Mutational analysis of a minibinder against a bacterial SnoaL-like domain-containing protein

The target was a bacterial SnoaL-like domain-containing protein with the sequence: MSLENCAHRLALQDLLATYAAAVDERDRERYSHCFTDDVEVVGFGDQTHFGRSNWVEYVWTALGNYDSTQHLLGSQLATIDGKRASARTDVQALHVLAGSEEKFTLWATYLSDMILTEHGWKICRHELVVRASQSH

The starting minibinder had the sequence: SNNDPRLKREARRLLRRAKRRLERIMKKFGINLLFPEAGAFMVALAQIGSAIKNGIDFRKSIRLAKKALRDLDKYEKKLERRRRERERRRR

Computed backbone of the complex, before any changes:
């Protein structure tokens, strides 16, 4: 593994960490910058979301249901082929329901495709694969 | 009165039914609580639960739980139409 590939592996981890931190901190602008303009998102229900603006609006509407969230990231496996990459990143996401002490936790895996742009790696395809959920 | 135990039991029964209905819908359509409409239903049901626990207006809690059940039926029909429309477009 080259030194350049090691740097790319760290950048891909930072990209998903930024995704998680931005959503938990309600930083819409930083979250938006994780994606290409033409991103495709699947696995959040039966619907495919096309385009960064549509996806970010969907996420921010959904975040209105929660007083707080924590997206704890785990294992990432990634492959890099030139200016393209794919990664799988585990996530455990705590959600505290708005106006309530009730919570639910989602265990899932993100399957993401990325492309290297002049502004760094960006997610161009993002898929949620749910493993489990639990209400508390 | 504020603490009629029969009304409290009815409110709890309807709330449990609504929660099970939402869970069944989510499983049927592969939806999770990140979906805004499903999340909003869960929030509404959680707030009804809180009102019941705090002894606040069991009759209102019954009314709201019944409304939630009707709205969940409508939501399920909406999701079924969307699924059929997507299948038609793919074929």
């Amino acid at each position: 593994m080259s030194l350049e590939n090691c740097a790319h592996r760290l950048a891909l981890q930072d990209l998903l960490a930024t995704y998680a931190a931005a959503v938990d901190e309600r930083d819409r602008e930083r979250y938006s910058h994780c994606f290409t303009d033409d991103v495709e998102v699947v696995g959040f229900g039966d619907q495919t979301h096309f385009g960064r603006s549509n996806w970010v609006e969907y996420v921010w509407t959904a975040l209105g249901n929660y007083d707080s969230t924590q997206h704890l990231l785990g294992s990432q496996l990634a492959t890099i082929d030139g200016k393209r990459a794919s990664a799988r990143t585990d996530v455990q996401a705590l959600h505290v329901l708005a106006g309530s002490e009730e919570k639910f936790t989602l265990w899932a895996t993100y399957l993401s495709d990325m492309i290297l742009t002049e502004h760094g790696w960006k997610i161009c395809r993002h898929e949620l694969v749910v493993r489990a959920s639990q209400s508390h | 009165s504020n603490n009629d135990p029969r009304l409290k039991r009815e409110a709890r029964r309807l709330l449990r039914r609504a929660k099970r209905r939402l869970e069944r819908i989510m499983k049927k359509f592969g939806i999770n609580l990140l979906f805004p409409e499903a999340g909003a239903f869960m929030v509404a049901l959680a707030q009804i639960g809180s009102a019941i626990k705090n002894g606040i207006d069991f009759r209102k809690s019954i009314r709201l739980a019944k409304k939630a059940l009707r709205d969940l039926d409508k939501y399920e029909k909406k999701l079924e139409r969307r699924r059929r429309e997507r299948e038609r477009r793919r074929r």

All structures and effects described here came from computational prediction, and none was confirmed by experiment.

The first variant carried Met42Arg in helix 2 of the binder, where methionine lay against target Leu97. Bearing this mutation, the binder was predicted to bind more strongly, and it became the reference, the best design so far and the basis for further mutations. Arg42 kept the Leu97 contact and added a salt bridge to target Glu102 and a hydrogen bond to target Ser135, although binder Ala40 lost a backbone hydrogen bond to target Asn65. Arginine's long stem probably preserved the packing while its charged tip reached polar partners.

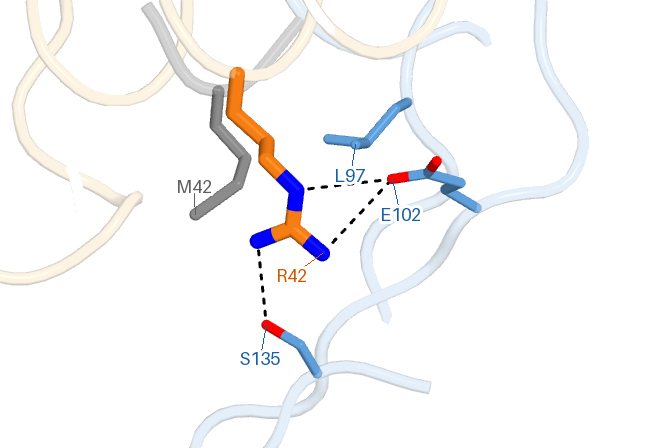
Met42Arg with target Leu97, Glu102 and Ser135, showing the old side chain in gray, the new one in orange and target residues in blue. Each close-up shows one of several predicted models, with close polar atoms joined by dashes; the discussion ignores those that don't recur across predictions.

Ile31Ser changed a binder loop residue that had no consistent contact with the target. Its predicted effect on binding, judged against the reference, was a reduction, and isoleucine was retained. Ser31 only grazed target Gly45, and binder Val43 lost its contact with target Ala98, so the serine apparently offered little in return.

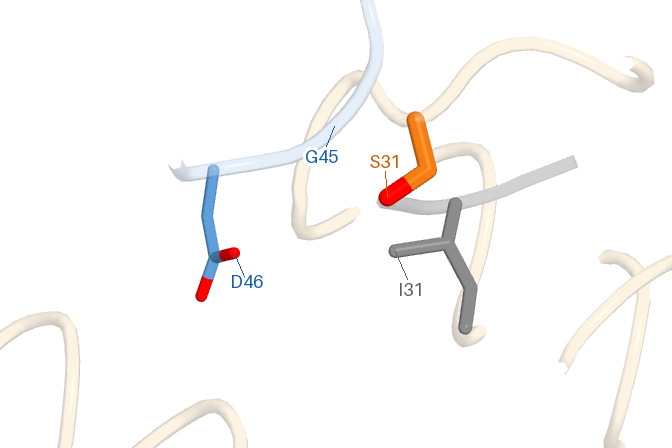
Ile31Ser with target Gly45 and Asp46.

Phe35Ser removed an aromatic ring in the same loop that rested on target Gly45. Relative to the reference, this variant was predicted to bind better, and it was carried forward. Ser35 made only marginal contact with target Tyr58 and Asn65, but binder Ile31 now packed against target Asp46. The gain may have come from the loop settling differently once the bulky ring was gone.

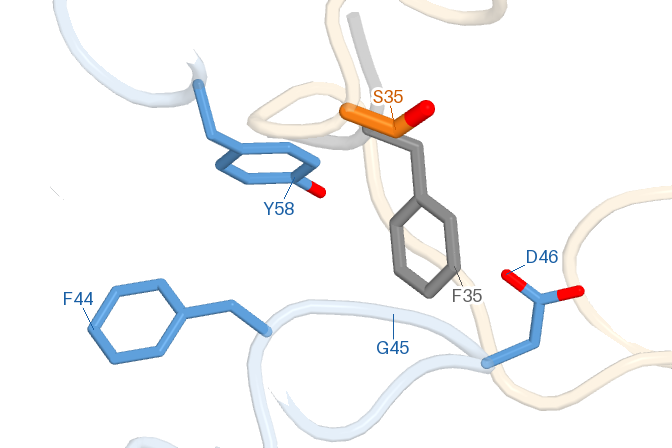
Phe35Ser with target Phe44, Gly45, Asp46 and Tyr58.

The next variant combined Val43Tyr and Ala46Tyr in helix 2 with Arg82Gln in helix 3. Val43 had contacted target Asn65, Leu97 and Ala98, Ala46 had lain against target Glu102, and Arg82 had formed a salt bridge with target Asp46. Carrying these mutations, the modelled complex appeared far less stable than the reference, and all three were discarded. No reliable binding arrangement emerged. The tyrosines may have crowded the interface, but their effects could not be separated from the removal of the arginine.

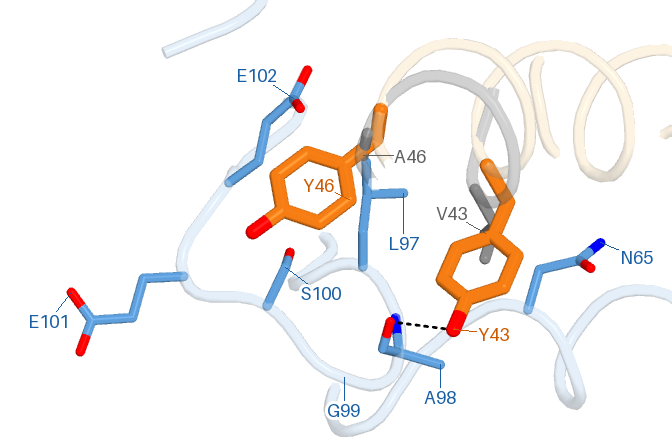
Val43Tyr and Ala46Tyr with target Asn65 and Leu97 through Glu102.

Arg86Gln replaced a helix 3 residue that formed a salt bridge with target Asp46 and a hydrogen bond to its backbone. With this mutation, the binder was predicted to bind with about the same strength, and the reference stood. Gln86 only brushed target Asp46 and Gln47, suggesting that the charge pair had contributed little net benefit.

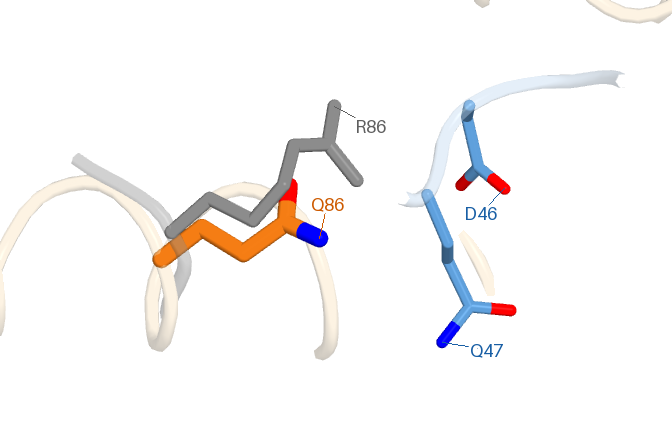
Arg86Gln with target Asp46 and Gln47.

Gln47Lys altered a binder residue in helix 2 that lightly touched target Ala98 and Gly99. The computed effect on binding was neutral, and the mutation was not kept. Lys47 made only a glancing contact with Ala98, and its added charge apparently found no partner.

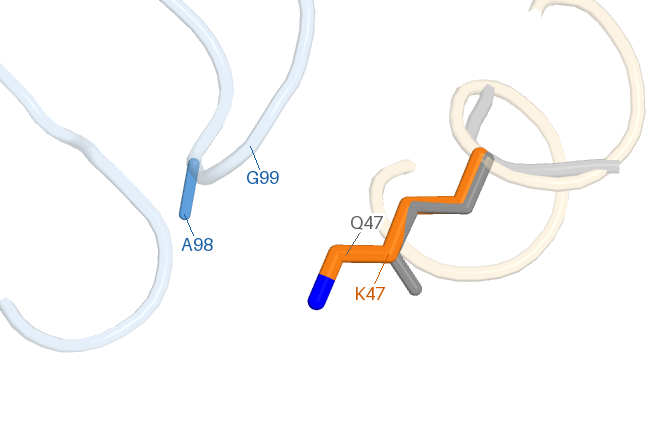
Binder Gln47Lys with target Ala98 and Gly99.

Phe29Leu in the loop was tested together with Ala40Val and Ala46Leu in helix 2. Phe29 and Ala40 had made slight contact with target Asp46 and Asn65, respectively, while Ala46 sat against target Glu102. Relative to the reference, the variant was predicted to bind far worse and was dropped. The binder could not be placed on the target with confidence. Enlarging two alanines may have obstructed the helix, although no single mutation could be blamed.

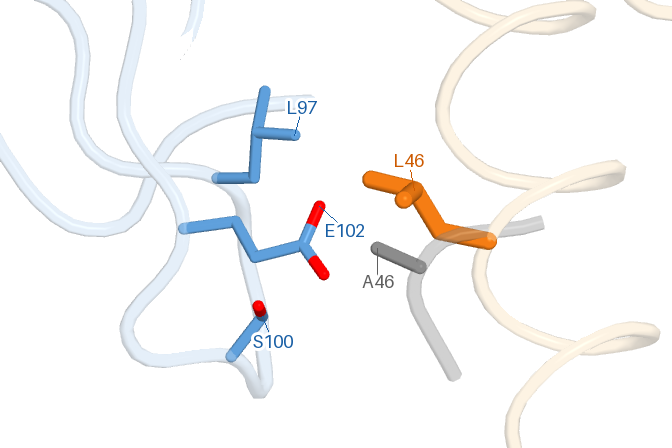
Ala46Leu with target Leu97, Ser100 and Glu102.

Val43Phe, made alone, changed the valine that nestled against target Asn65, Leu97 and Ala98. The predicted complex appeared far less stable than the reference, so valine stayed. Again, no dependable binding geometry was found. The site probably lacked room for an aromatic ring, which would also fit the earlier variant containing Tyr43.

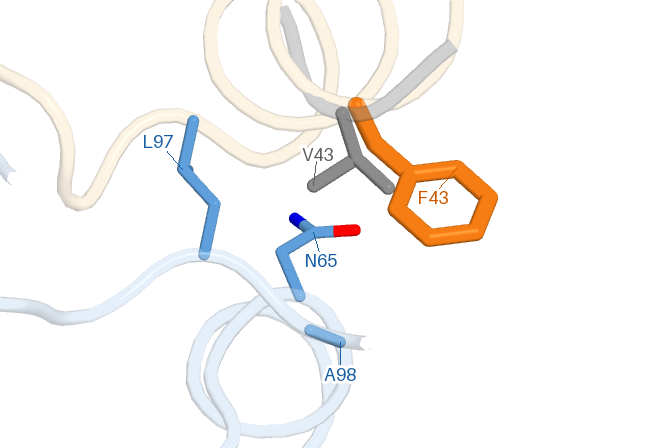
Val43Phe with target Asn65, Leu97 and Ala98.

Ala40Met lengthened a helix 2 side chain that just reached target Asn65. Bearing this mutation, the binder was expected to bind less strongly, and alanine was retained. Met40 had the same faint contact with Asn65, so the contacts did not explain the decline.

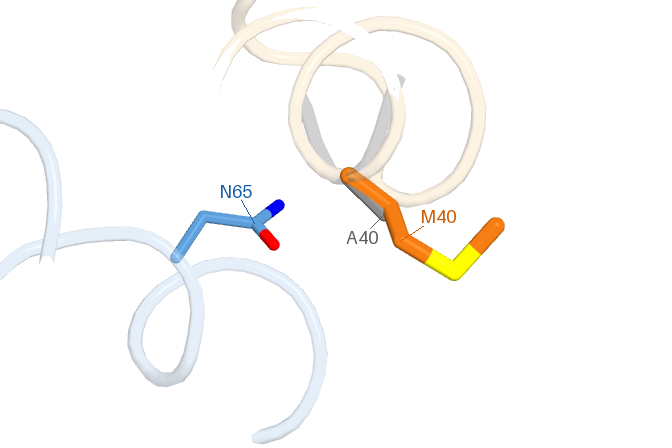
Ala40Met with target Asn65.

Pro36Trp replaced the proline at the start of helix 2, which packed against target Tyr58, Thr61 and Ala62 and made a backbone hydrogen bond to target Asn65. The predicted effect was a reduction in binding, and the mutation was set aside. Trp36 kept these contacts and added a backbone hydrogen bond to Tyr58, while binder Asn32 reached target Gly43 and Val130. However, binder Glu37 came close to target Asp46, and repulsion between the two acids may have outweighed the additions.

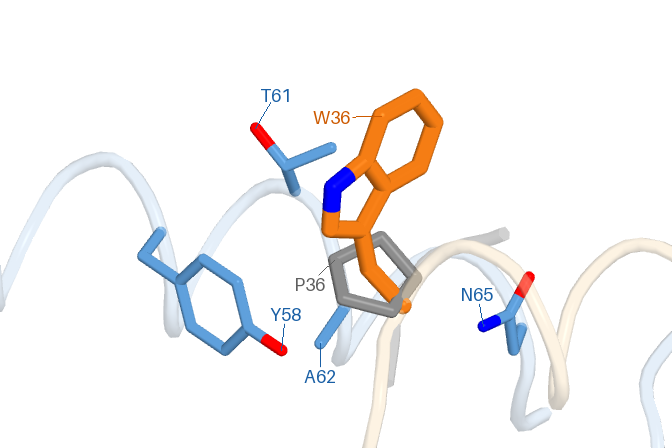
Pro36Trp with target Tyr58, Thr61, Ala62 and Asn65.

Ile31Ser was next made in the current reference, where the isoleucine lay against target Asp46. This variant was predicted to bind far better and became the new reference. Ser31 packed against target Gly45 and formed two hydrogen bonds to its backbone, one from its own backbone. Binder Arg42 exchanged its Glu102 salt bridge for a hydrogen bond to target Tyr66 and packing against target Phe104. Binder Leu33 gained contact with target Val130 but lost its backbone bond to Tyr66, and binder Leu34 left target His95. Only Phe35Ser distinguished this variant from the earlier Ile31Ser variant, so removing the ring from Gly45 had probably opened that backbone to the serine.

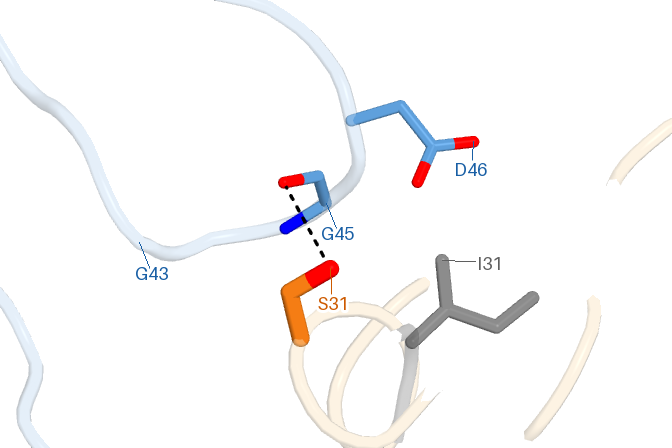
Ile31Ser with target Gly43, Gly45 and Asp46.

Ser31Thr added a methyl group to the loop residue bonded to target Gly45. Carrying it, the modelled complex appeared about as stable as the reference, and serine was kept. Thr31 preserved both hydrogen bonds and also contacted target Gly43, suggesting that either small hydroxyl side chain suited the site.

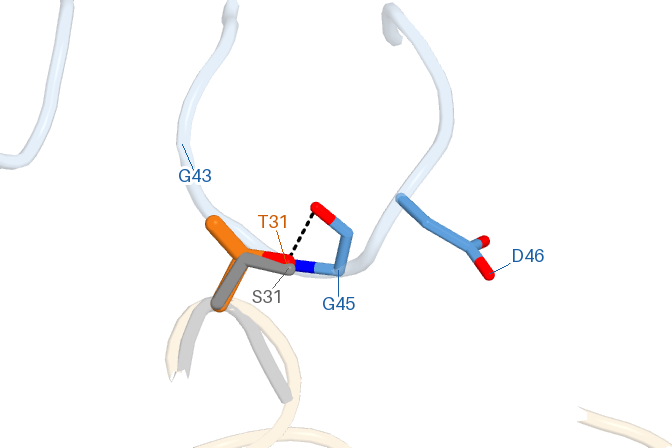
Ser31Thr with target Gly43, Gly45 and Asp46.

Arg42Val shortened the helix 2 residue that hydrogen-bonded to target Tyr66 and lay across target Leu97 and Phe104. With valine, the binder was predicted to bind far less strongly, and arginine remained. Val42 retained only the Leu97 contact. Several earlier contacts returned elsewhere, but binder Ser31 lost its backbone-to-backbone bond with target Gly45, and binder Leu33 left target Val130. Arginine's reach therefore seemed to support the position of the loop as well as its own contacts.

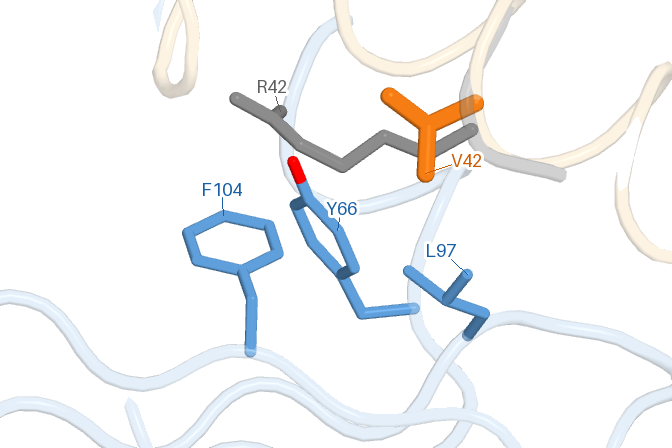
Arg42Val with target Tyr66, Leu97 and Phe104.

Val43Glu placed an acid where valine touched target Asn65 and Ala98. Judged against the reference, the computed effect was a reduction in binding, and the mutation was rejected. Glu43 kept only Ala98, although binder Ala46 gained contact with target Leu97 and binder Gln47 bonded to the Ala98 backbone. A longer, charged side chain probably fitted this partly nonpolar site less well than compact valine.

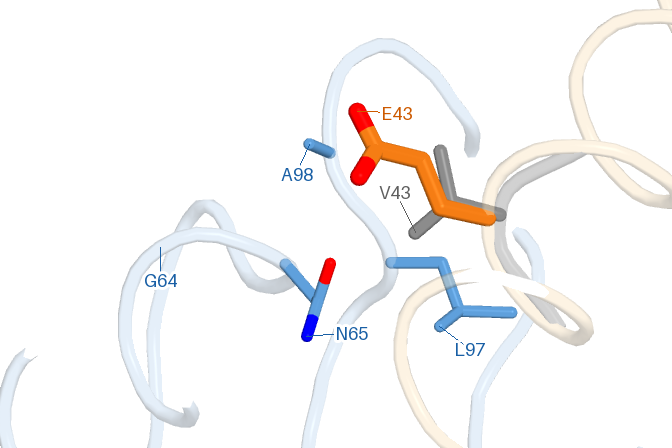
Val43Glu with target Gly64, Asn65, Leu97 and Ala98.

Leu33Gln changed a loop residue that rested on target Phe104, Val130 and Ser133. Relative to the reference, it was predicted to bind about equally and was not adopted. Gln33 packed against target Phe104 and Leu106 and hydrogen-bonded to Ser133. Binder Ser31 and Leu34 gained packing, whereas binder Val43 left target Ala98 and binder Ala40 lost the backbone bond to target Asn65 that it had regained. These changes may have cancelled out.

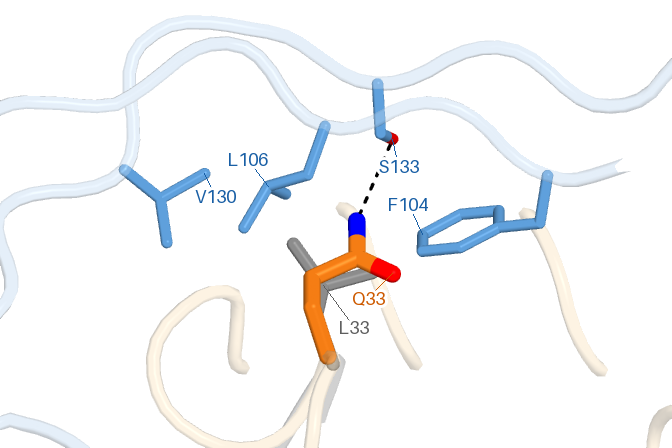
Leu33Gln with target Phe104, Leu106, Val130 and Ser133.

Another variant combined Phe29His and Gly30Arg in the loop with Arg86Tyr in helix 3. Phe29 had no steady partner, Gly30 skimmed target Val130, and Arg86 packed and formed a salt bridge with target Asp46. Carrying all three, the predicted complex appeared more stable than the reference, which this variant replaced. Arg30 lay against Val130 and hydrogen-bonded to the backbones of target Val130 and Arg131, Tyr86 packed against target Asp46 and Gln47, and His29 grazed Asp46. Binder Arg83 replaced Arg82 against Asp46, binder Leu34 traded target Phe44 for His95, and Ser31 lost one bond to target Gly45. The Arg30 bonds were a plausible source of the gain, but none of these mutations was tested alone.

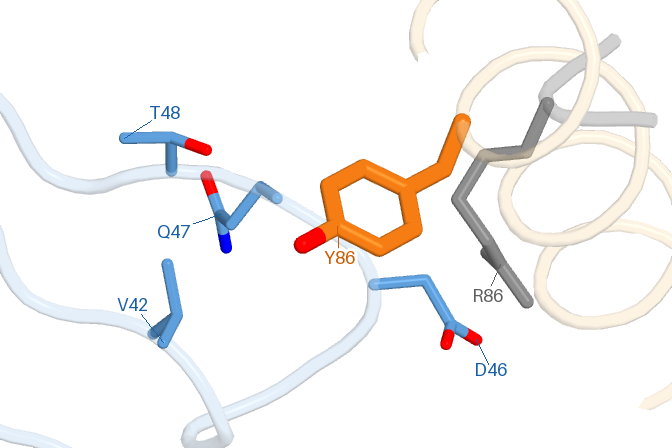
Arg86Tyr with target Val42, Asp46, Gln47 and Thr48.

Leu33Ile altered the branching of the loop side chain touching target Phe104, Val130 and Ser133. Bearing it, the binder was predicted to bind with essentially unchanged strength, and leucine stayed. Ile33 exchanged Val130 for target Leu106, apparently an even trade of hydrophobic contacts.

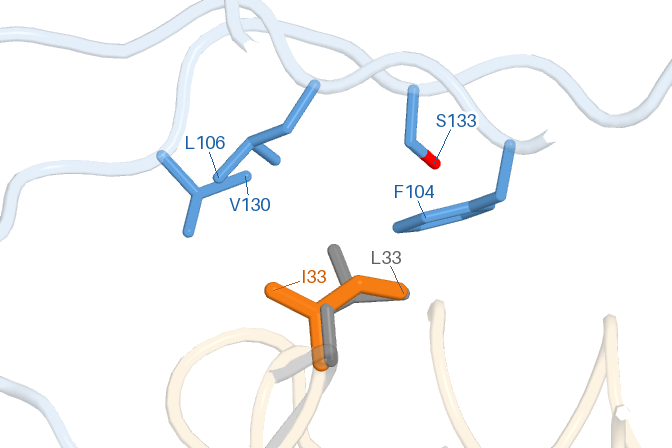
Leu33Ile with target Phe104, Leu106, Val130 and Ser133.

The best design overall carried Phe29His, Gly30Arg, Ile31Ser, Phe35Ser, Met42Arg and Arg86Tyr. It was predicted to bind far better than the starting minibinder, with a confidently modelled interface.

Its sequence was: SNNDPRLKREARRLLRRAKRRLERIMKKHRSNLLSPEAGAFRVALAQIGSAIKNGIDFRKSIRLAKKALRDLDKYEKKLERRRREYERRRR

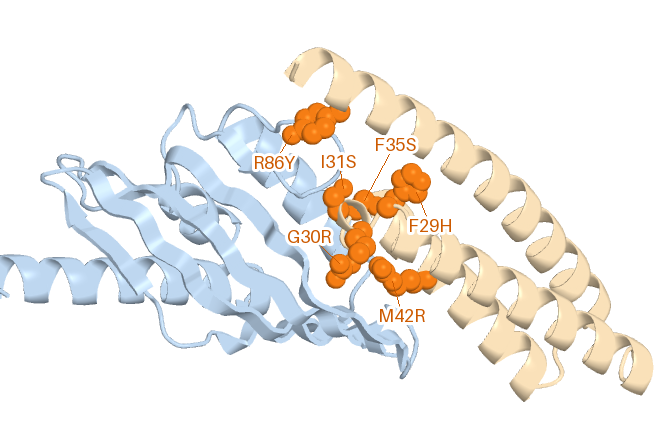
The final complex, with the target in pale blue, the binder in pale orange and side chains that differ from the start as orange spheres.

Taken together, the predictions favored an interface carried by the binder's loop and helix 2. In the loop, they favored serine or threonine at position 31, bonded to the backbone of target Gly45, although serine helped only after Phe35 had been reduced to serine. Position 33 accepted leucine, isoleucine or glutamine against target Phe104, while Leu34 covered target His95 and Leu106. Arg30 was favored as part of a set with His29 and Tyr86, and position 86 did not need a positive charge.

In helix 2, the predictions favored proline at position 36 against the target helix bearing Tyr58, a long arginine at 42 reaching target Tyr66, Leu97 and Phe104, and compact residues at 40 and 43. The substitutions to avoid were tryptophan at 36, methionine at 40, valine at 42, and an aromatic or acidic residue at 43. Alanine remained the cautious choice at 46, although larger residues there were tested only alongside other mutations.